Editing an antibody Fv against an Anaerolineales carrier domain-containing protein

The binder, an antibody Fv, covers a largely helical face of a carrier domain-containing protein from an Anaerolineales bacterium. Helices from near the two ends of the target sequence form a hydrophobic patch, with a row of aspartates along one edge and the chain's terminal segments nearby.

Target sequence, possibly one domain of a larger protein: MSMQTVNMAQIQTTLLDVLSNLAPEKDLSLYESNTGIQEALDIDSFDYLNFLIELESLYGVAVPEADYDQLVTLDDVVDYLLDRL

Starting design: VH: QVQLKESGPGILQPSQTLSLTCSFSGFESPSELGPFSWIRQPSGKGLEWLAHIYQDDEKSYNPSLKSRLKISKDTSNNQVFLKITSVDTADTATYYCVQKRKAYWGQGTSVTVSS VL: DIVLTQSPGSLAVSLGQRATISCRASESLQFFSFNLLHWYQQKPGQPPKLLIYRASNRASGIPDRFSGSGSRTDFTLTINPVEADDVATYYCQQSYEDPLTFGAGTKLEIK

Binder residues are marked VH or VL, and all others belong to the target. Numbering runs sequentially along each chain and follows no antibody scheme. All structures and outcomes here are computed predictions, and none is measured.

In the starting design, CDR-L1 lies across the hydrophobic patch and CDR-L2 meets the acidic edge. CDR-L3 hydrogen-bonds to the target's backbone at Val6 and Met8, while the VH loops sit by the target's termini.

1. The first round tries VL Phe32Arg, and predicted affinity falls sharply. In CDR-L1, the phenylalanine rests against Gln12, Leu15, Leu16, Leu74 and Val78, spanning the two helices. The arginine variant cannot be placed reliably on the target, so its contacts are unknown. A likely cause is the cost of putting a charged group on such a nonpolar surface.

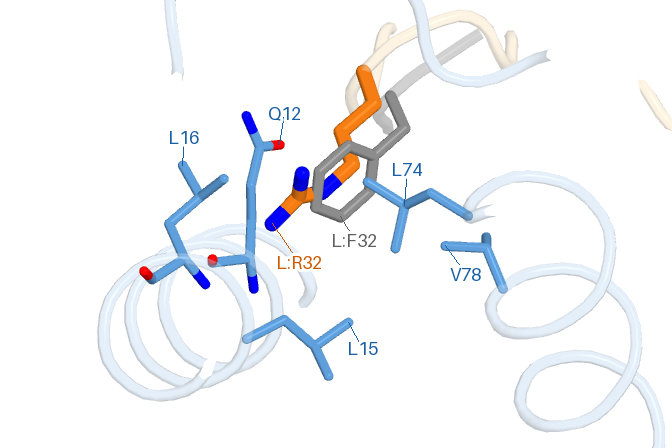
VL Phe32Arg, overlaid on the earlier design's pose, with the old side chain in gray, the new one in orange and target Gln12, Leu15, Leu16, Leu74 and Val78 in blue. Dashes in these pictures mark polar contacts in a single prediction; the text counts only contacts that most of the models share.

2. VL Leu36Ala, also in CDR-L1, is computed to be unfavorable. Leucine touches both Met8 and Leu82, whereas alanine reaches only Met8. Nearby packing loosens as well: VL Phe31 loses Ile11, VL Phe34 loses Leu82, and VL Tyr96 no longer packs against Met8. New VH contacts with Met3, Thr5 and Leu85 do not compensate, which suggests that a methyl group is too small to support this part of the interface.

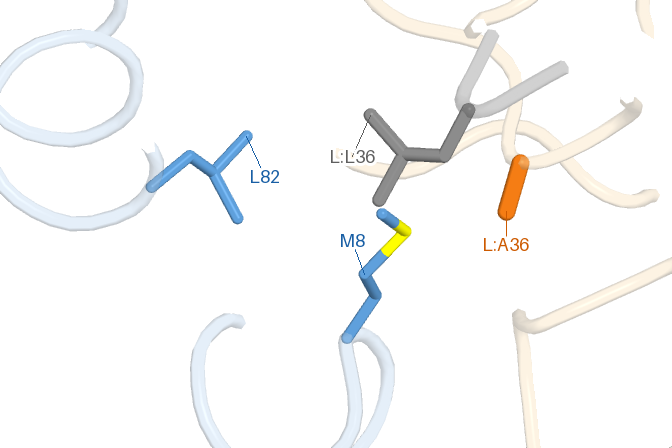
VL Leu36Ala beside target Met8 and Leu82.

3. With VH Pro35Ala, predicted affinity falls. This CDR-H1 proline only grazes Arg84 and Leu85, and alanine makes no lasting contact, although VL Tyr96 gains a hydrogen bond to the Ala9 backbone. These small changes do not explain the result. Proline's rigid ring may help hold the loop in shape.

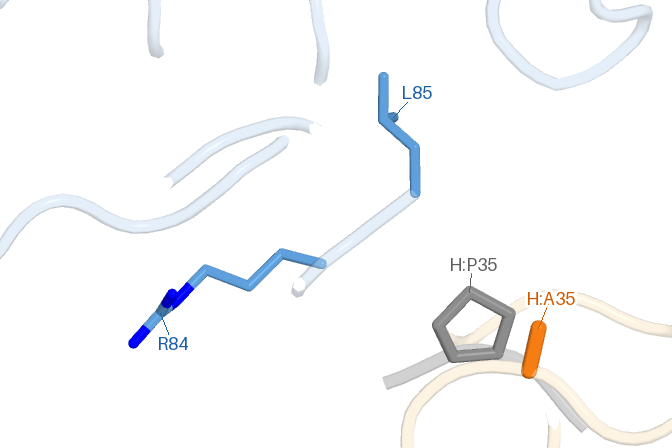
VH Pro35Ala near target Arg84 and Leu85.

4. VL Leu36Tyr is predicted to be severely damaging. Where leucine fits against Met8 and Leu82, tyrosine leaves the complex without any dependable modelled arrangement. Its large ring and polar hydroxyl probably cannot be accommodated. Together with round 2, this points to a site with limits on size in both directions.

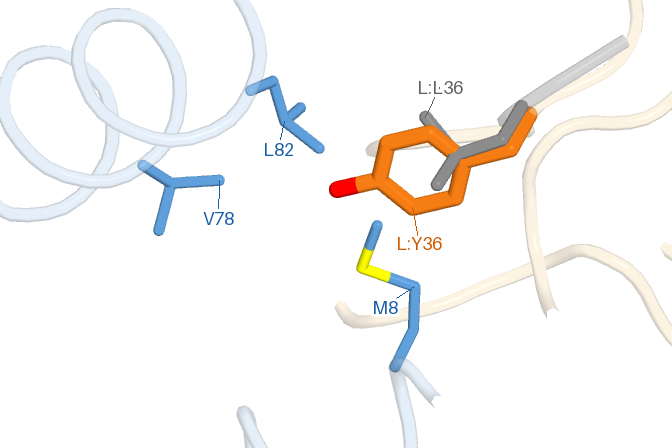
VL Leu36Tyr, overlaid on the earlier design's pose, with target Met8, Val78 and Leu82.

5. The edit VL Phe32Leu lowers predicted affinity steeply. The binder's placement becomes uncertain, so there is no telling whether leucine keeps any of the ring's contacts around Leu15, Leu16 and Leu74. Since both a charged and a nonpolar replacement fare badly, hydrophobicity alone seems insufficient. The patch appears to need the breadth and flat shape of the phenyl ring.

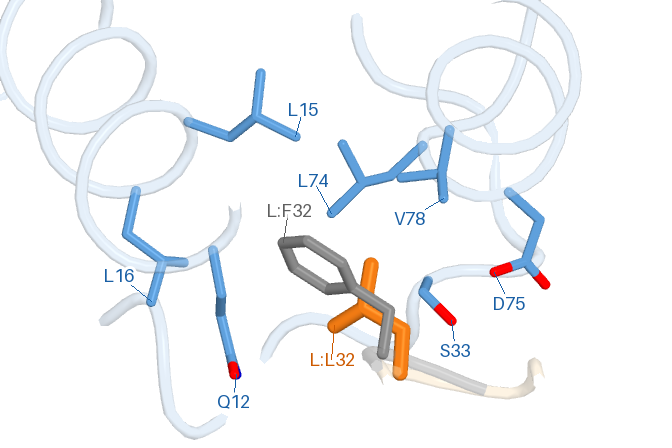
VL Phe32Leu among target residues including Gln12, Leu15, Leu16, Leu74 and Val78.

6. In CDR-L2, VL Arg54Phe is computed to be unfavorable. Arginine forms salt bridges with Asp79 and Asp83 while leaning on Leu82. Phenylalanine preserves the Leu82 contact but has no charge to offer the aspartates, so the missing salt bridges are the likely cost.

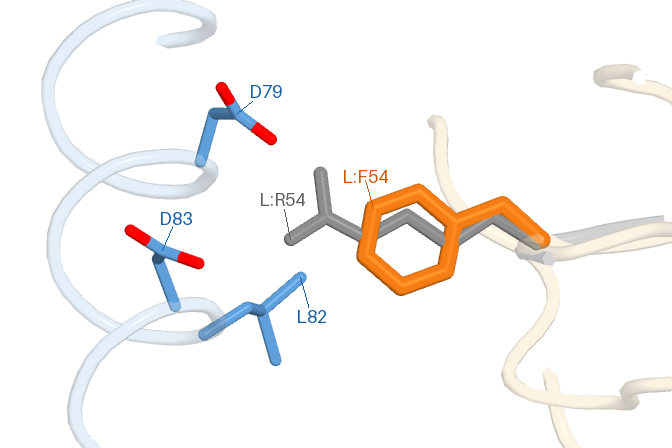
VL Arg54Phe with target Asp79, Leu82 and Asp83.

7. Predicted affinity falls with VL Tyr96Val in CDR-L3. Tyrosine engages Met8 through both a backbone-to-backbone hydrogen bond and side-chain packing. Valine keeps the hydrogen bond and gives up the packing. The ring's reach over the methionine therefore seems to add something that backbone pairing alone does not supply.

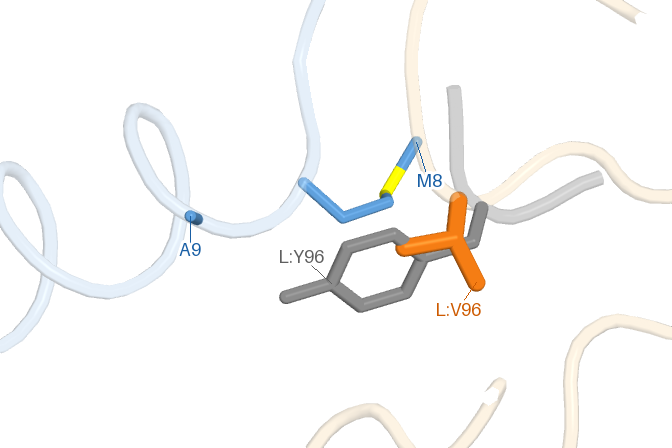
VL Tyr96Val next to target Met8 and Ala9.

8. This round tests VH Lys100Trp, which is predicted to be damaging. The CDR-H3 lysine donates a hydrogen bond to the backbone of Leu85, the last residue of the target sequence. Tryptophan, for all its surface area, settles against nothing on the target. A flexible, positively charged donor probably suits the oxygens of this chain end better than a rigid ring does.

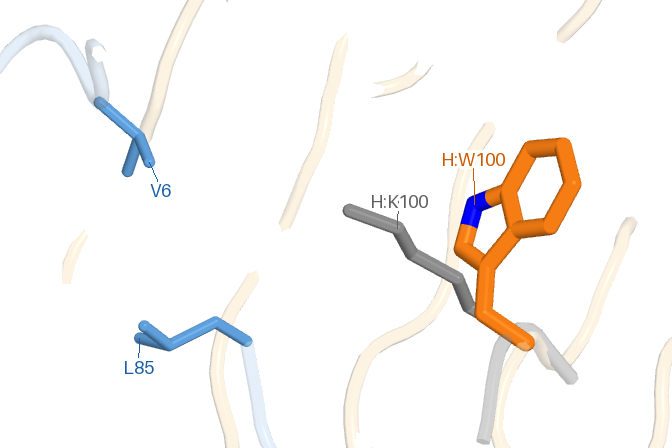
VH Lys100Trp with target Val6 and Leu85.

9. VL Arg54Gly is computed to be strongly unfavorable. Removing the side chain removes the salt bridges to Asp79 and Asp83 along with the packing against Leu82. The penalty exceeds that of phenylalanine in round 6, suggesting that arginine's nonpolar stem matters as well as its charge. Glycine may also make the loop more mobile.

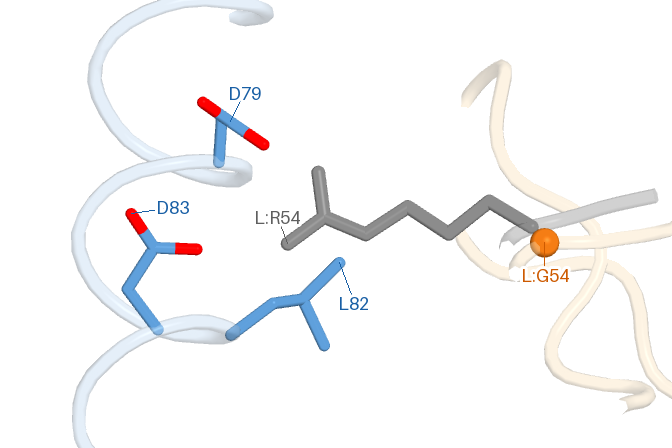
VL Arg54Gly facing target Asp79, Leu82 and Asp83.

10. VH Tyr54Leu, in CDR-H2, is predicted to be tolerated, with affinity about unchanged. Tyrosine lies against Val6 and Leu85. Leucine retains only Leu85, while VH Asp56 picks up a contact with Gly60. The aromatic ring appears dispensable, but the edit brings no clear gain, and the starting sequence remains the best design so far.

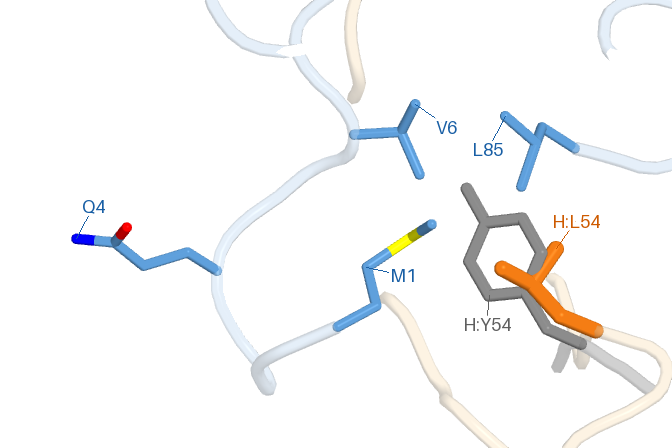
VH Tyr54Leu with target Met1, Gln4, Val6 and Leu85.

11. With VL Phe34Arg, predicted affinity rises. This CDR-L1 phenylalanine sits where the hydrophobic patch meets the acidic edge, against Asp75, Val78, Asp79 and Leu82. Arginine lets go of Val78 but still lies along Asp75 and Leu82, and it forms a salt bridge with Asp79. The backbone of VL Phe32 also gains a hydrogen bond to Gln12. A nonpolar stem with a charged tip plausibly matches this boundary better than a phenyl ring. The edit is carried forward in the best design so far.

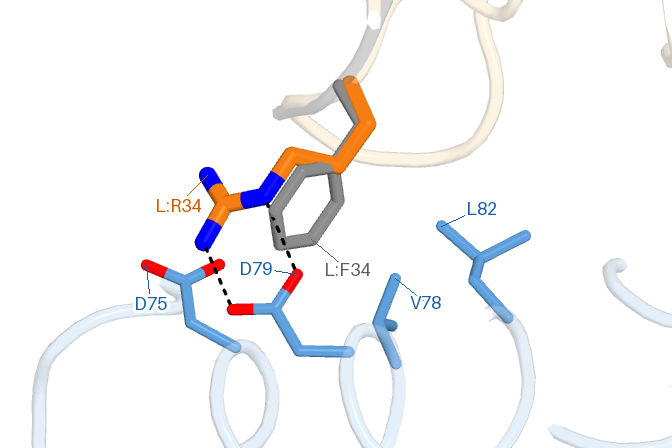
VL Phe34Arg alongside target Asp75, Val78, Asp79 and Leu82.

12. VH Lys100Arg leaves predicted affinity essentially level. In the best design so far, the lysine simply rests against Leu85, whereas arginine hydrogen-bonds to that residue's backbone. Meanwhile, packing against Arg84 passes from VH Arg101 to VH Pro35. Either long, basic side chain seems to serve here, and lysine is retained.

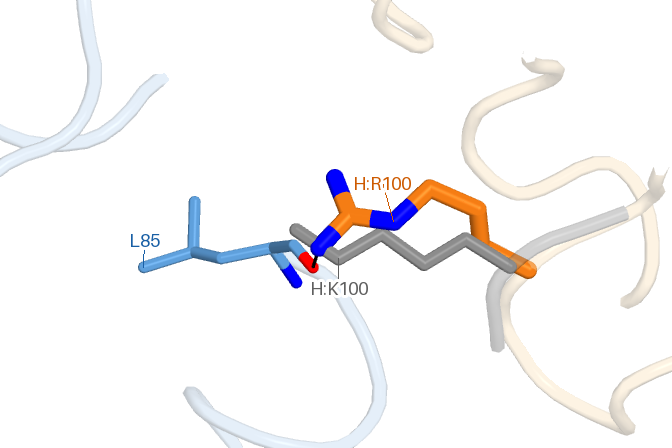
VH Lys100Arg beside target Leu85.

13. The neighboring CDR-H3 edit, VH Arg101Tyr, is computed to be roughly neutral. Arginine touches Asp83 and Arg84, which brings two positive charges close together. Tyrosine avoids that pairing and keeps Asp83, while VH Pro35 gains contact with Arg84 and VH Tyr54 with Leu85. Relief from repulsion may be offset by weaker attraction to an acidic target. The edit is not kept.

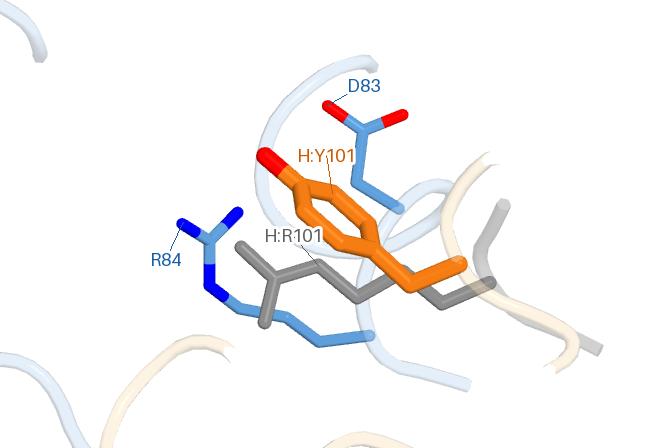
VH Arg101Tyr near target Asp83 and Arg84.

14. VL Phe31Leu brings a large fall in predicted affinity. The CDR-L1 phenylalanine nestles among Met8, Ile11, Gln12, Val78 and Leu82, and leucine loses hold of Met8 and Leu82. In CDR-L3, VL Asp98 also loses its contact with Thr5 and its backbone pairing with Val6. A new salt bridge from VL Arg34 to Asp75 does not make up the difference. The full ring probably seats the binder in a way that the adjacent loop depends on.

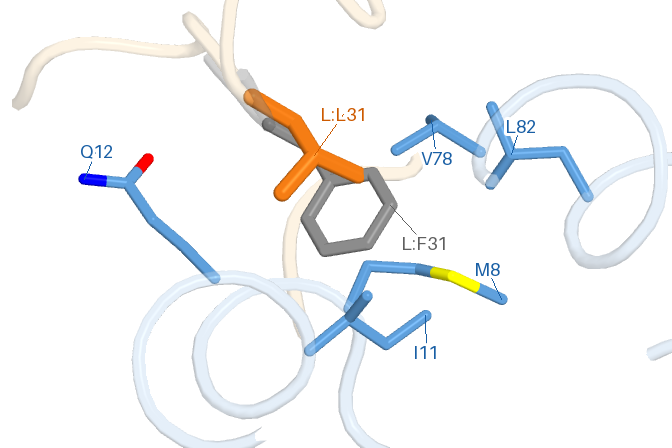
VL Phe31Leu among target Met8, Ile11, Gln12, Val78 and Leu82.

15. VL Leu100Arg, in CDR-L3, is predicted to be advantageous. Leucine has no consistent contact with the target, but the longer arginine reaches the Leu85 backbone and hydrogen-bonds to it. VH Pro35 now meets Arg84, VH Tyr54 meets Leu85 and VH Asp56 meets Gly60, while VH Glu58 parts from Ser2. Similar packing gains accompany the neutral rounds, so the new hydrogen bond is the likelier source of the benefit. The edit joins VL Phe34Arg in the best design so far.

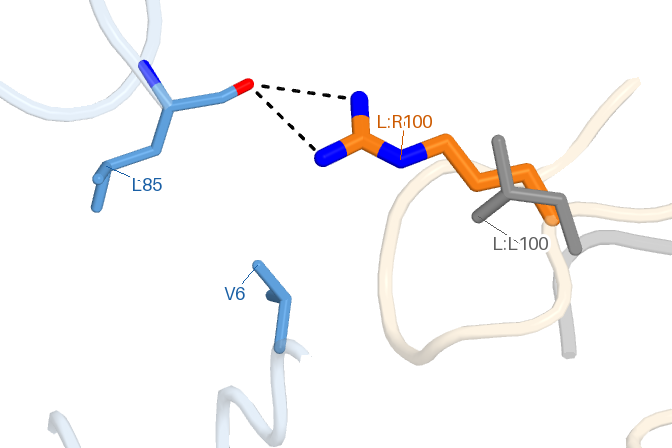
VL Leu100Arg with target Val6 and Leu85.

16. VL Leu36Val is computed to be favorable and is kept. Valine gives up Met8 but holds on to Leu82, the reverse of alanine in round 2, and VL Arg34 gains packing against Val78. A compact, branched side chain may preserve the more useful contact while letting the loop settle closer. Valine is tested only with both new arginines present, so its benefit may depend on them.

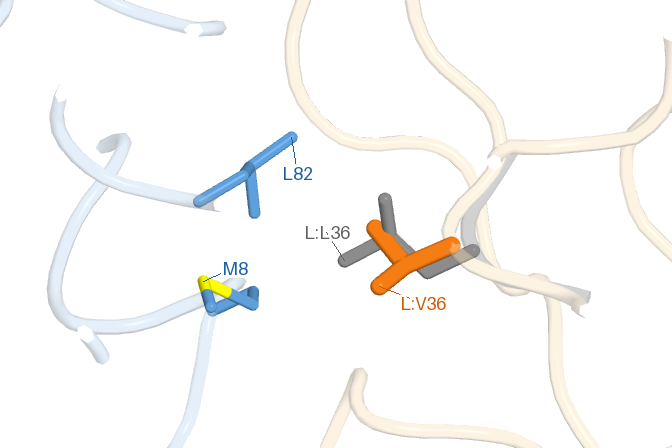
VL Leu36Val beside target Met8 and Leu82.

The best design overall combines VL Phe34Arg, VL Leu100Arg and VL Leu36Val, and its predicted affinity is far above that of the starting design.

Final design: VH: QVQLKESGPGILQPSQTLSLTCSFSGFESPSELGPFSWIRQPSGKGLEWLAHIYQDDEKSYNPSLKSRLKISKDTSNNQVFLKITSVDTADTATYYCVQKRKAYWGQGTSVTVSS VL: DIVLTQSPGSLAVSLGQRATISCRASESLQFFSRNVLHWYQQKPGQPPKLLIYRASNRASGIPDRFSGSGSRTDFTLTINPVEADDVATYYCQQSYEDPRTFGAGTKLEIK

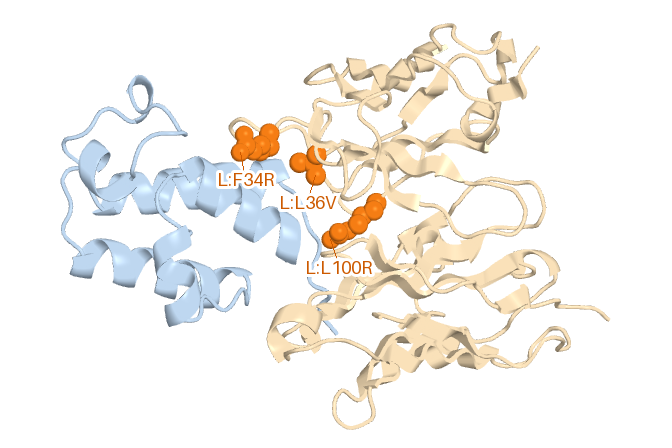
The whole final complex, with the target in pale blue, the binder in pale orange and the side chains from VL Phe34Arg, VL Leu36Val and VL Leu100Arg as orange spheres.

Against this target, the predictions favor an aromatic center supplied by CDR-L1. VL Phe31 and VL Phe32 cover the hydrophobic patch between the helices, and even leucine is a poor substitute for either. Beside them, VL position 36 does best with a modest, branched nonpolar side chain that reaches Leu82. In CDR-L3, tyrosine is preferred to valine at VL position 96, where it covers Met8, and VL Asp98 pairs with the Val6 backbone, although that position is never varied.

Around this center, the predictions favor long, basic side chains with a specific partner in reach: VL Arg34 for Asp79, VL Arg54 for Asp79 and Asp83, and VL Arg100 for the Leu85 backbone. That last contact could differ if the chain continues in the full protein. VH is more forgiving at positions 54 and 101, and it accepts lysine or arginine at position 100.

The changes predicted to be harmful are shrinking either central ring, placing a charge at VL position 32, making VL position 36 tiny or bulky, and removing the charge of VL Arg54, along with alanine for VH Pro35 and tryptophan for VH Lys100. The favored binder keeps flat rings on the nonpolar patch and places its positive charges along the acidic edge and at the target's C-terminal end.